# DUF1330 domain protein (*Streptomyces*): minibinder interface notes

The surface covered by the binder is a mostly nonpolar patch on the target. A proline-rich loop runs into a helix that offers isoleucine and alanine, and a second loop and a strand add valine, threonine and histidine at the edge. Two glutamates, one at each end of the patch, supply negative charge. The target is a DUF1330 domain-containing protein from an unclassified *Streptomyces*, and the binder is a 76-residue helical minibinder.

Structures and outcomes alike on this page are model predictions; nothing here was measured in a laboratory.

Target sequence: MPAYVIAHLQEAPPHPEIAEYIERLPGTFEVHGGRYLVHVTPHEVKEGSWPGHVVMIGFPGIEEARAWWDSPAYREIAPLRSRHIEGDIIMVEGVPEGYDPAAAVKALRDALPSGE

Starting binder sequence: MSVEEEIEELLKEMARFLERFREELKKKGKERISPAFLQYVLYYFRSKLRRKRDKISPEKYEEARRKAREIVEKYQ

Binder helix 2 supplied most of the starting interface, with Phe37, Tyr40 and Tyr44 lying against target Pro14 and its neighbours. Helix 1 added Phe17 and Phe21. Binder Lys30 and Arg51 formed salt bridges with target Glu23 and Glu11. Below, "the parent sequence" means the best design so far, and each variant was built from it.

## p.Lys30Ser/p.Val41Ile/p.Arg51Ile

In the parent sequence, loop residue Lys30 paired with target Glu23, and helix 2 residue Arg51 paired with target Glu11. Val41, also on helix 2, sat against target Pro14. The interface with the target after these swaps was predicted to be much less stable, so the parent sequence stayed as it was. Ile41 still met Pro14, but Ser30 and Ile51 held no lasting contact. The likely reason is the loss of both positive charges opposite the glutamates.

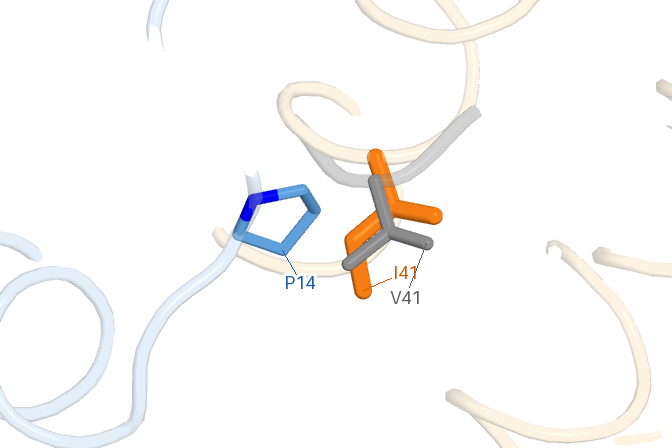
Close-up of p.Val41Ile beside target Pro14, with the old side chain in gray, the new one in orange and the target residue in blue. Throughout, dashed lines are the polar contacts of just the one model drawn; the text counts only contacts that most of the models share.

## p.Phe21Val/p.Ala36Trp/p.Tyr40Leu/p.Arg51His

Phe21 on helix 1 covered target Pro16 and Ala19. On helix 2, Ala36 only grazed target Ile22 and His39, Tyr40 hydrogen-bonded to the backbone of Ala12 and lay against Pro14, Ile18, Ile22 and Ile85, and Arg51 bridged to Glu11. Regarding the target, this variant was predicted to be a much worse binder than the parent sequence, which was kept. The model gave no dependable placement, so no new contacts can be read. Losing two aromatic rings may have contributed, though the swaps cannot be separated.

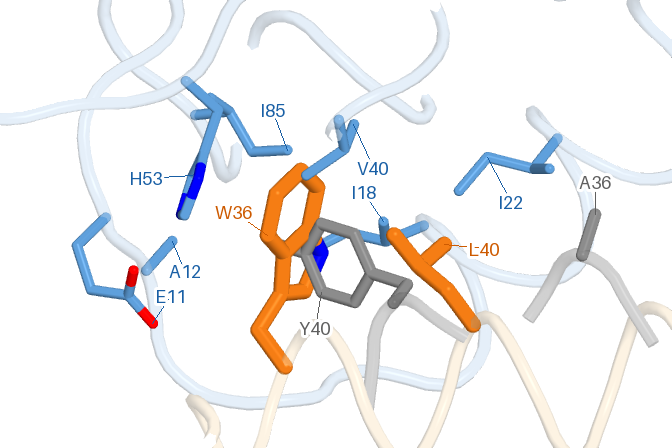
Close-up of p.Tyr40Leu and p.Ala36Trp near target Ala12, Ile18, Ile22, Val40 and Ile85.

## p.Phe37Gly/p.Tyr40His/p.Tyr44Ile/p.Arg51His

Three of these helix 2 residues were aromatic: Phe37 against target Pro14, Ile18 and Ala19, Tyr40 as described above, and Tyr44 against Ala12, Pro13 and Pro14. Arg51 held Glu11. Upon these swaps, the complex was predicted to form far less readily, and none was carried forward. Again the binder's position could not be trusted, leaving no contacts to compare. Glycine has no side chain to cover the nonpolar patch, a plausible part of the loss.

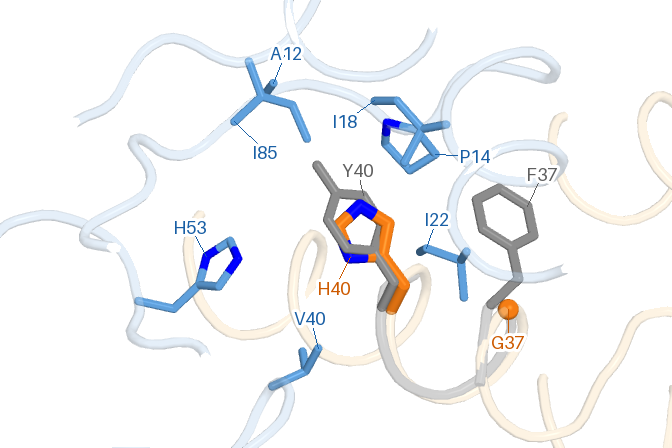
Close-up of p.Tyr40His and p.Phe37Gly, laid onto the earlier design's pose, near target Ala12, Pro14, Ile18 and Ile85.

## p.Phe21Tyr/p.Tyr43Met/p.Arg50Glu/p.Arg51Lys

Phe21 covered target Pro16 and Ala19. Tyr43 on helix 2 touched Val40 and His53 and hydrogen-bonded to the backbone of Gly52. Arg50 had no lasting target contact, while Arg51 bridged to Glu11. The interface with the target after these swaps was predicted to be about as stable as before, and the parent sequence was retained. Tyr21 kept the old contacts, Met43 met Val40 and Pro42, and Lys51 preserved the salt bridge. These were conservative replacements where the binder touched the target, which probably explains the small effect.

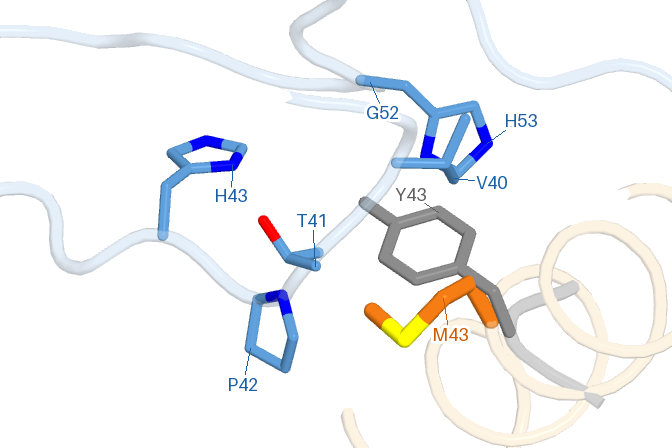
Close-up of p.Tyr43Met near target Val40, Pro42, Gly52 and His53.

## p.Ala36Asp/p.Tyr43Leu

Ala36 grazed target Ile22 and His39, and Tyr43 contacted Val40, His53 and the backbone of Gly52. Regarding the target, this variant was predicted to be a better binder than the parent sequence, and both swaps were carried forward. Asp36 gained a hydrogen bond to target His39. Leu43 reached Val40, Thr41, Pro42 and His53, while binder Gln39 now touched Val40. A polar partner for His39 and a nonpolar side chain near Val40 and Pro42 plausibly helped, in shares that remain unknown.

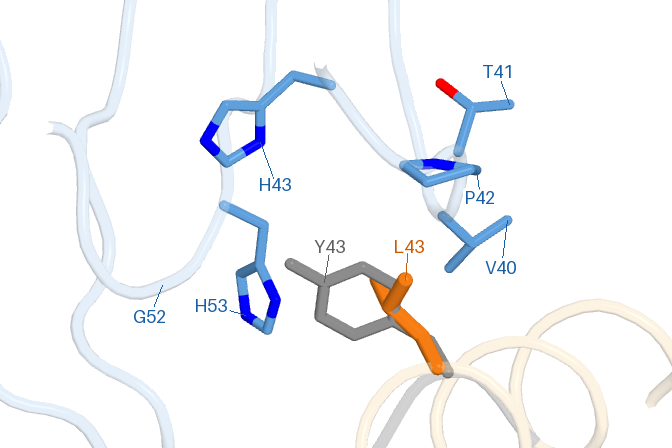
Close-up of p.Tyr43Leu near target Val40, Thr41, Pro42 and His53.

## p.Phe17Met/p.Gln39Ser/p.Arg51Asp

Phe17 on helix 1 met target Pro14 and His15, Gln39 on helix 2 met Val40, and Arg51 bridged to Glu11. Upon these swaps, the complex was predicted to form far less readily, so the parent sequence was unchanged. Met17 kept only Pro14, and Ser39 and Asp51 had no lasting contact. Binder Lys48 picked up a salt bridge with Glu11, but the hydrogen bond from Asp36 to His39 was gone. Placing a negative charge at position 51, facing an acidic residue, is a likely contributor.

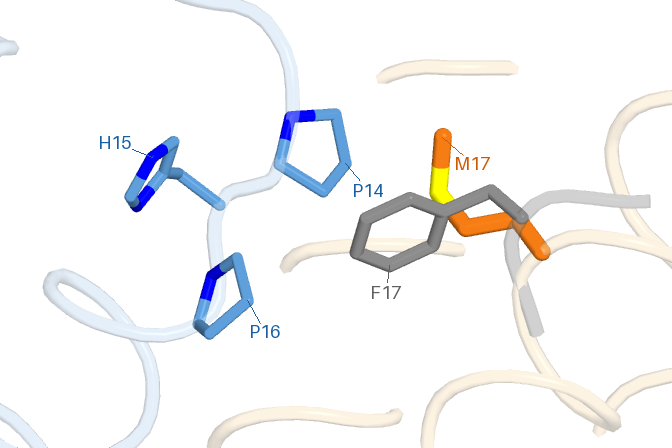
Close-up of p.Phe17Met near target Pro14, His15 and Pro16.

## p.Lys30Gln/p.Tyr40Phe

Lys30 formed the salt bridge with target Glu23. Tyr40 combined a hydrogen bond to the backbone of Ala12 with contacts to Pro14, Ile18, Ile22 and Ile85. The interface with the target after these swaps was predicted to be less stable, and neither was adopted. Phe40 kept every nonpolar contact but lost the hydrogen bond, and Gln30 only brushed Glu23. One missing hydroxyl and one missing charge are both plausible causes, and this variant cannot tell them apart.

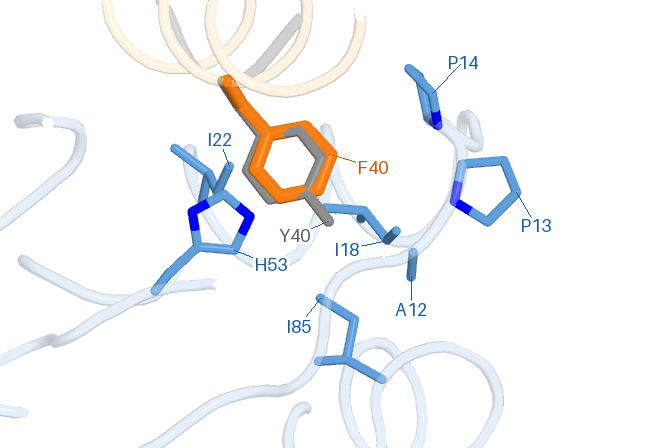
Close-up of p.Tyr40Phe near target Ala12, Pro14, Ile18, Ile22 and Ile85.

## p.Phe21Leu/p.Lys30Gln/p.Tyr40Lys/p.Arg51Glu

The parent residues covered target Pro16 and Ala19 (Phe21), paired with Glu23 (Lys30), filled the space by Ala12, Pro14, Ile18, Ile22 and Ile85 (Tyr40), and paired with Glu11 (Arg51). Regarding the target, this variant was predicted to be a much worse binder than the parent sequence, which was retained. No reliable pose came out of the model. Lysine among nonpolar residues, and glutamate opposite Glu11, would both be expected to fit poorly.

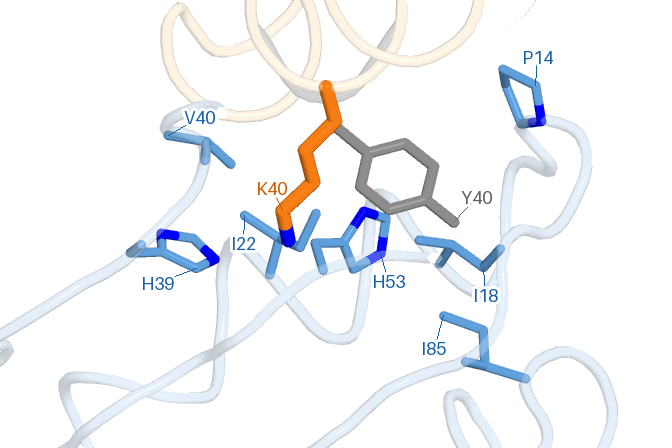
Close-up of p.Tyr40Lys, laid onto the earlier design's pose, near target Pro14, Ile18, Ile22 and Ile85.

## p.Phe21Met/p.Phe37Tyr

Phe21 on helix 1 lay over target Pro16 and Ala19, and Phe37 on helix 2 lay over Pro14, Ile18 and Ala19. Upon these swaps, the complex was predicted to form far less readily, and the parent sequence stood. The new placement was too uncertain to interpret. Tyr37 would bring a polar hydroxyl to a nonpolar area, and Met21 would lose a ring; either might matter.

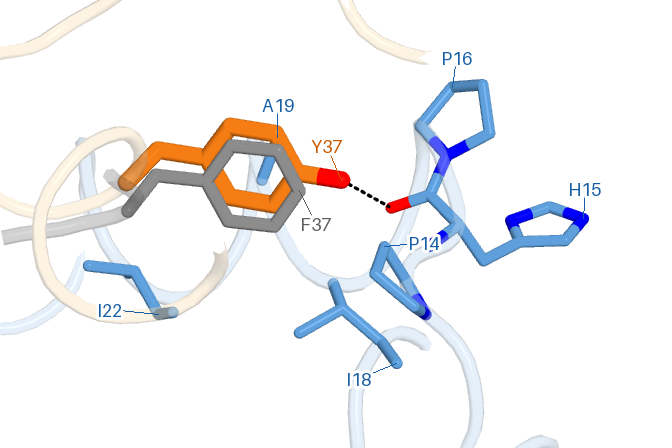
Close-up of p.Phe37Tyr near target Pro14, Ile18, Ala19 and Ile22.

## p.Tyr44Asn/p.Lys48Arg

Tyr44 on helix 2 touched target Glu11, Ala12, Pro13 and Pro14, and Lys48, further along the helix, just grazed Glu11. The interface with the target after these swaps was predicted to be much less stable, so they were dropped. Asn44 hydrogen-bonded to His53 and to the backbone of Ala12, and Arg48 gained contact with Glu11. However, both prolines were released, and the contacts from binder Lys30 to Glu23 and Asp36 to His39 disappeared. New polar contacts probably did not replace the lost aromatic surface.

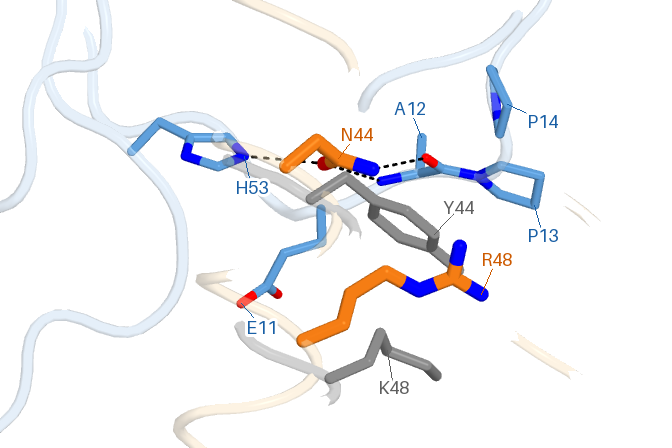
Close-up of p.Tyr44Asn and p.Lys48Arg near target Glu11, Ala12, Pro13, Pro14 and His53.

## p.Asp36Glu/p.Tyr44Trp

Asp36 hydrogen-bonded to target His39, and Tyr44 covered Glu11, Ala12, Pro13 and Pro14. Regarding the target, this variant was predicted to be a much worse binder than the parent sequence, and neither swap was kept. Glu36 still touched His39 but without the hydrogen bond. Trp44 held Ala12 and both prolines, while binder Tyr40 and Phe45 lost Pro14. The larger side chains may have disturbed their neighbours, though the contacts alone do not account for so large a drop.

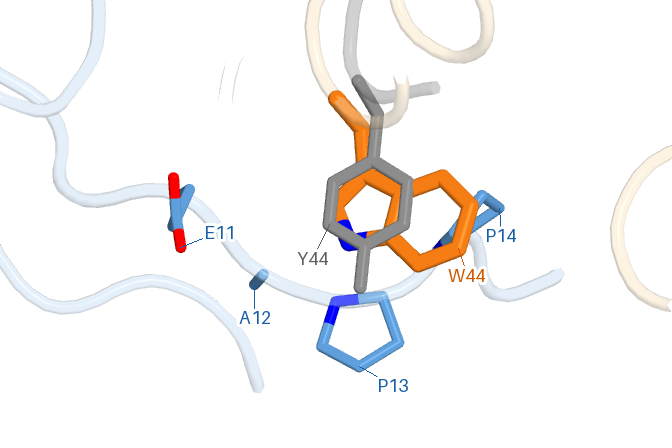
Close-up of p.Tyr44Trp near target Glu11, Ala12, Pro13 and Pro14.

## p.Asp36His/p.Leu43Ser/p.Tyr44His

Asp36 bonded to target His39, Leu43 covered Val40, Thr41, Pro42 and His53, and Tyr44 covered Glu11 through Pro14. Upon these swaps, the complex was predicted to form far less readily, leaving the parent sequence in place. His36 turned to target Ile22 and Tyr36. Ser43 hydrogen-bonded to His53 and the backbone of Val40, and His44 to Glu11 and the backbone of Ala12. The salt bridge from binder Arg51 was lost. Polar contacts again seem to have been a poor exchange for nonpolar cover.

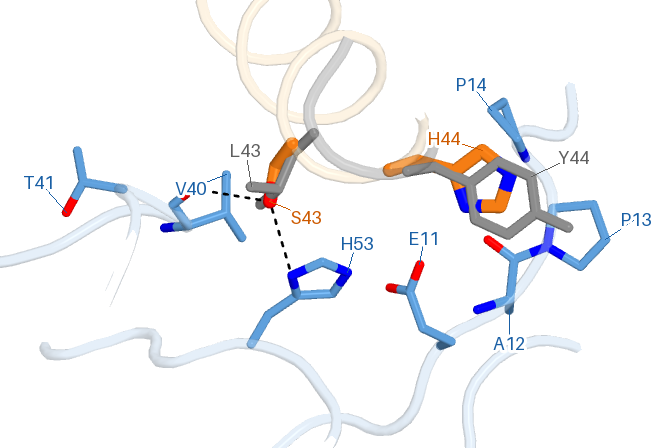
Close-up of p.Tyr44His and p.Leu43Ser near target Glu11, Ala12, Pro14, Val40 and His53.

## p.Phe21Tyr/p.Lys48Gln/p.Arg51Lys

Phe21 lay against target Pro16 and Ala19, Lys48 grazed Glu11, and Arg51 bridged to Glu11. The interface with the target after these swaps was predicted to be more stable, and all three were carried forward. Tyr21 kept both contacts, Lys51 kept the salt bridge, and Gln48 formed a hydrogen bond to Glu11. That added bond is the clearest gain, although the credit cannot be assigned to one swap.

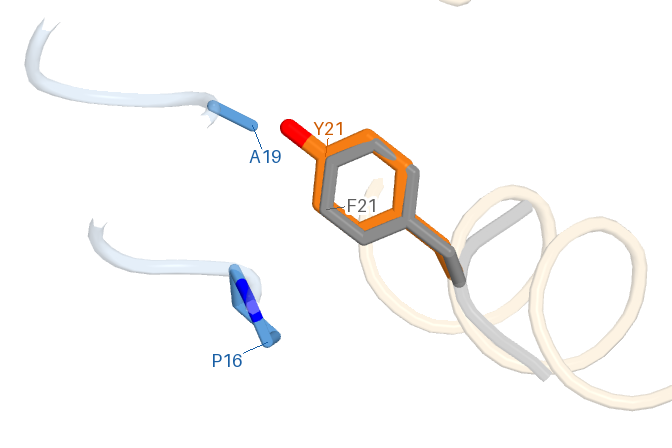
Close-up of p.Phe21Tyr near target Pro16 and Ala19.

## p.Tyr21Glu/p.Phe37Val/p.Val41Ile

Tyr21 covered target Pro16 and Ala19, Phe37 covered Pro14, Ile18 and Ala19, and Val41 met Pro14. Regarding the target, this variant was predicted to be a much worse binder than the parent sequence, which was kept. Glu21 barely reached its old partners, Val37 shifted to Ala19 and Ile22, and Ile41 stayed on Pro14. A charge at position 21 and a smaller side chain at 37 both probably weakened the nonpolar cover.

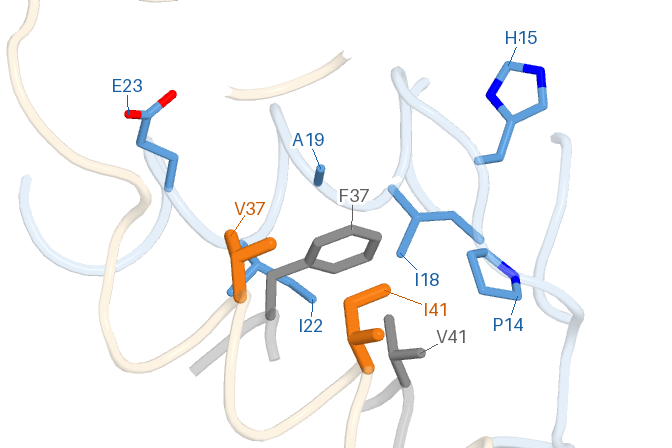
Close-up of p.Phe37Val and p.Val41Ile near target Pro14, Ile18, Ala19 and Ile22.

## p.Glu9Ala/p.Lys52His

Glu9 on helix 1 and Lys52 on helix 2 had no lasting contact with the target. Upon these swaps, the complex was predicted to form about as readily, and the parent sequence was retained. Ala9 and His52 also stayed clear of the target. The salt bridge from binder Lys51 to Glu11 was absent from the new model, yet the outcome hardly moved. Swaps away from the interface would be expected to matter little to direct contacts.

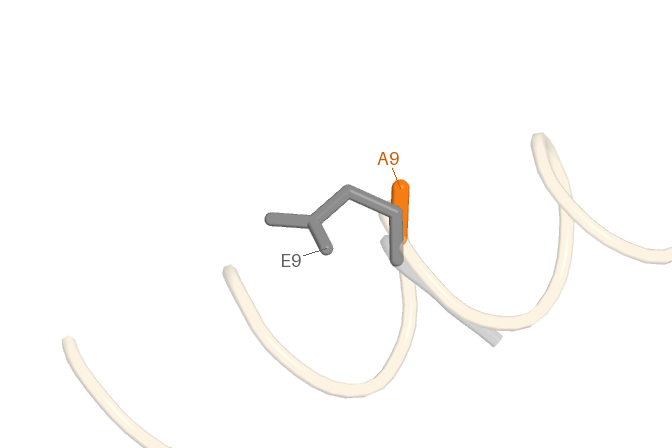
Close-up of p.Glu9Ala, with no target residue close enough to be drawn.

## p.Met14Ala/p.Glu19Arg/p.Ser34His/p.Phe45Tyr

Met14 and Glu19 on helix 1, and Ser34 in the loop, had no lasting target contact; Phe45 on helix 2 met target Pro14. The interface with the target after these swaps was predicted to be more stable, and all four were carried forward. His34 now touched Glu23, and Tyr45 stayed on Pro14. Ala14 and Arg19 remained out of contact. The larger side chain at position 34 may have helped by reaching Glu23, but the contributions were not isolated.

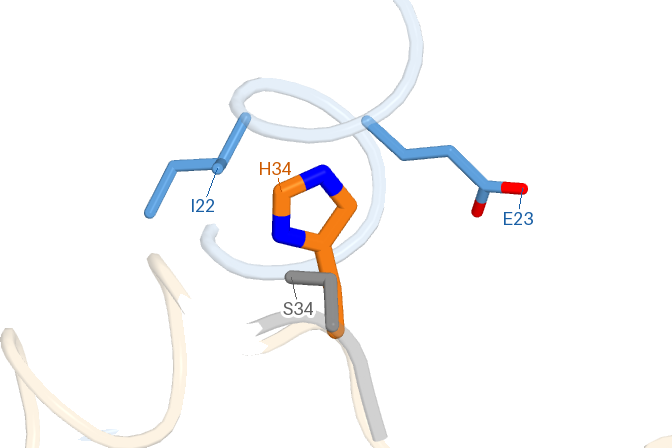
Close-up of p.Ser34His near target Ile22 and Glu23.

## p.His34Ser/p.Asp36Ala/p.Leu43Glu

His34 touched target Glu23, Asp36 bonded to His39 and also met Val40, and Leu43 covered Val40, Thr41, Pro42 and His53. Regarding the target, this variant was predicted to be a worse binder than the parent sequence, so none was adopted. Ser34 still touched Glu23, but Ala36 lost the hydrogen bond, and Glu43 kept only Val40 and Pro42. Losing the polar link to His39 and putting a charge into nonpolar surroundings are both likely factors.

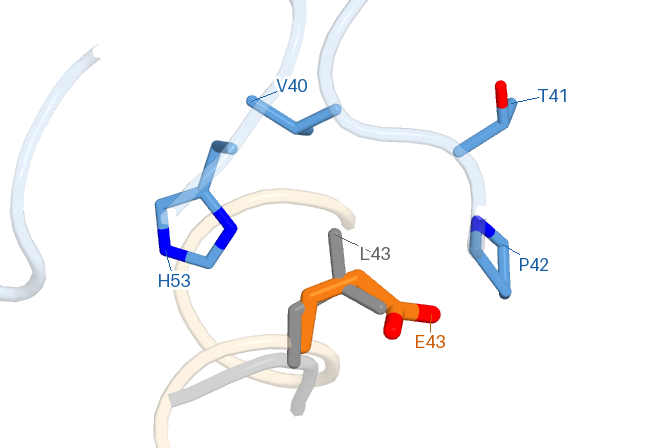
Close-up of p.Leu43Glu near target Val40, Thr41, Pro42 and His53.

## p.Glu24Asp/p.Tyr40Arg/p.Leu43Ala

Glu24 on helix 1 just grazed target Pro16. Tyr40 bonded to the backbone of Ala12 and covered Pro14, Ile18, His53 and Ile85, and Leu43 covered Val40 through Pro42 plus His53. Upon these swaps, the complex was predicted to form less readily, and the parent sequence was kept. Asp24 made no lasting contact, Arg40 met only His53, and Ala43 barely reached His53. Much of the nonpolar cover was gone, which probably explains the decline.

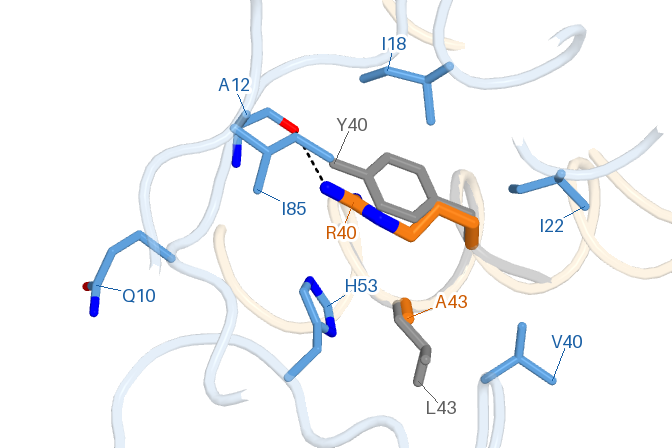
Close-up of p.Tyr40Arg and p.Leu43Ala near target Ala12, Ile18, Val40, His53 and Ile85.

## Final sequence

The best design overall was the parent sequence completed by p.Met14Ala/p.Glu19Arg/p.Ser34His/p.Phe45Tyr. It also carried Tyr21, Asp36, Leu43, Gln48 and Lys51, and was predicted to bind far better than the starting design.

Final binder sequence: MSVEEEIEELLKEAARFLRRYREELKKKGKERIHPDFLQYVLLYYRSQLRKKRDKISPEKYEEARRKAREIVEKYQ

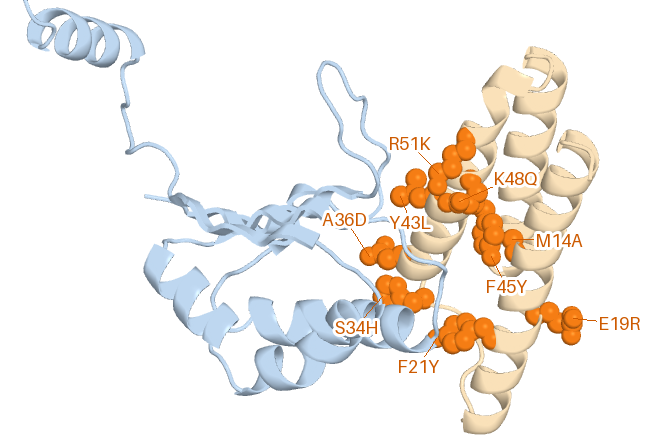
The whole final complex, with the target in pale blue, the binder in pale orange and the side chains that differ from the start as orange spheres.

## What this target wants from a binder

The predictions favor an aromatic core on binder helix 2, set against target Pro14 and its neighbours. Phe37 and Tyr44 had no tolerated replacement, and neither did Tyr40, where even phenylalanine came with a decline. Every one of those variants carried other swaps, so the evidence is consistent rather than isolated. On helix 1, position 21 accepted phenylalanine or tyrosine, while variants with smaller, nonaromatic or charged residues there did poorly. Phe17 is also worth keeping, on thinner evidence.

At the edge, position 43 favors a nonpolar side chain long enough to reach target Val40 and Pro42: leucine accompanied a gain and methionine was neutral, whereas serine, alanine and glutamate accompanied losses. Aspartate at 36 suits target His39 better than the alternatives tried.

Near the target's glutamates, a positive charge at binder position 51 is favored, as either arginine or lysine, though the neutral p.Glu9Ala/p.Lys52His result warns against leaning on that salt bridge alone. Lys30 is best retained opposite Glu23, and Gln48 looks useful beside Glu11. What to avoid is acidic residues facing those glutamates, charges within the nonpolar patch, and trading aromatic cover for a few hydrogen bonds. Isoleucine at 41 remains unresolved, since it appeared only alongside more disruptive swaps.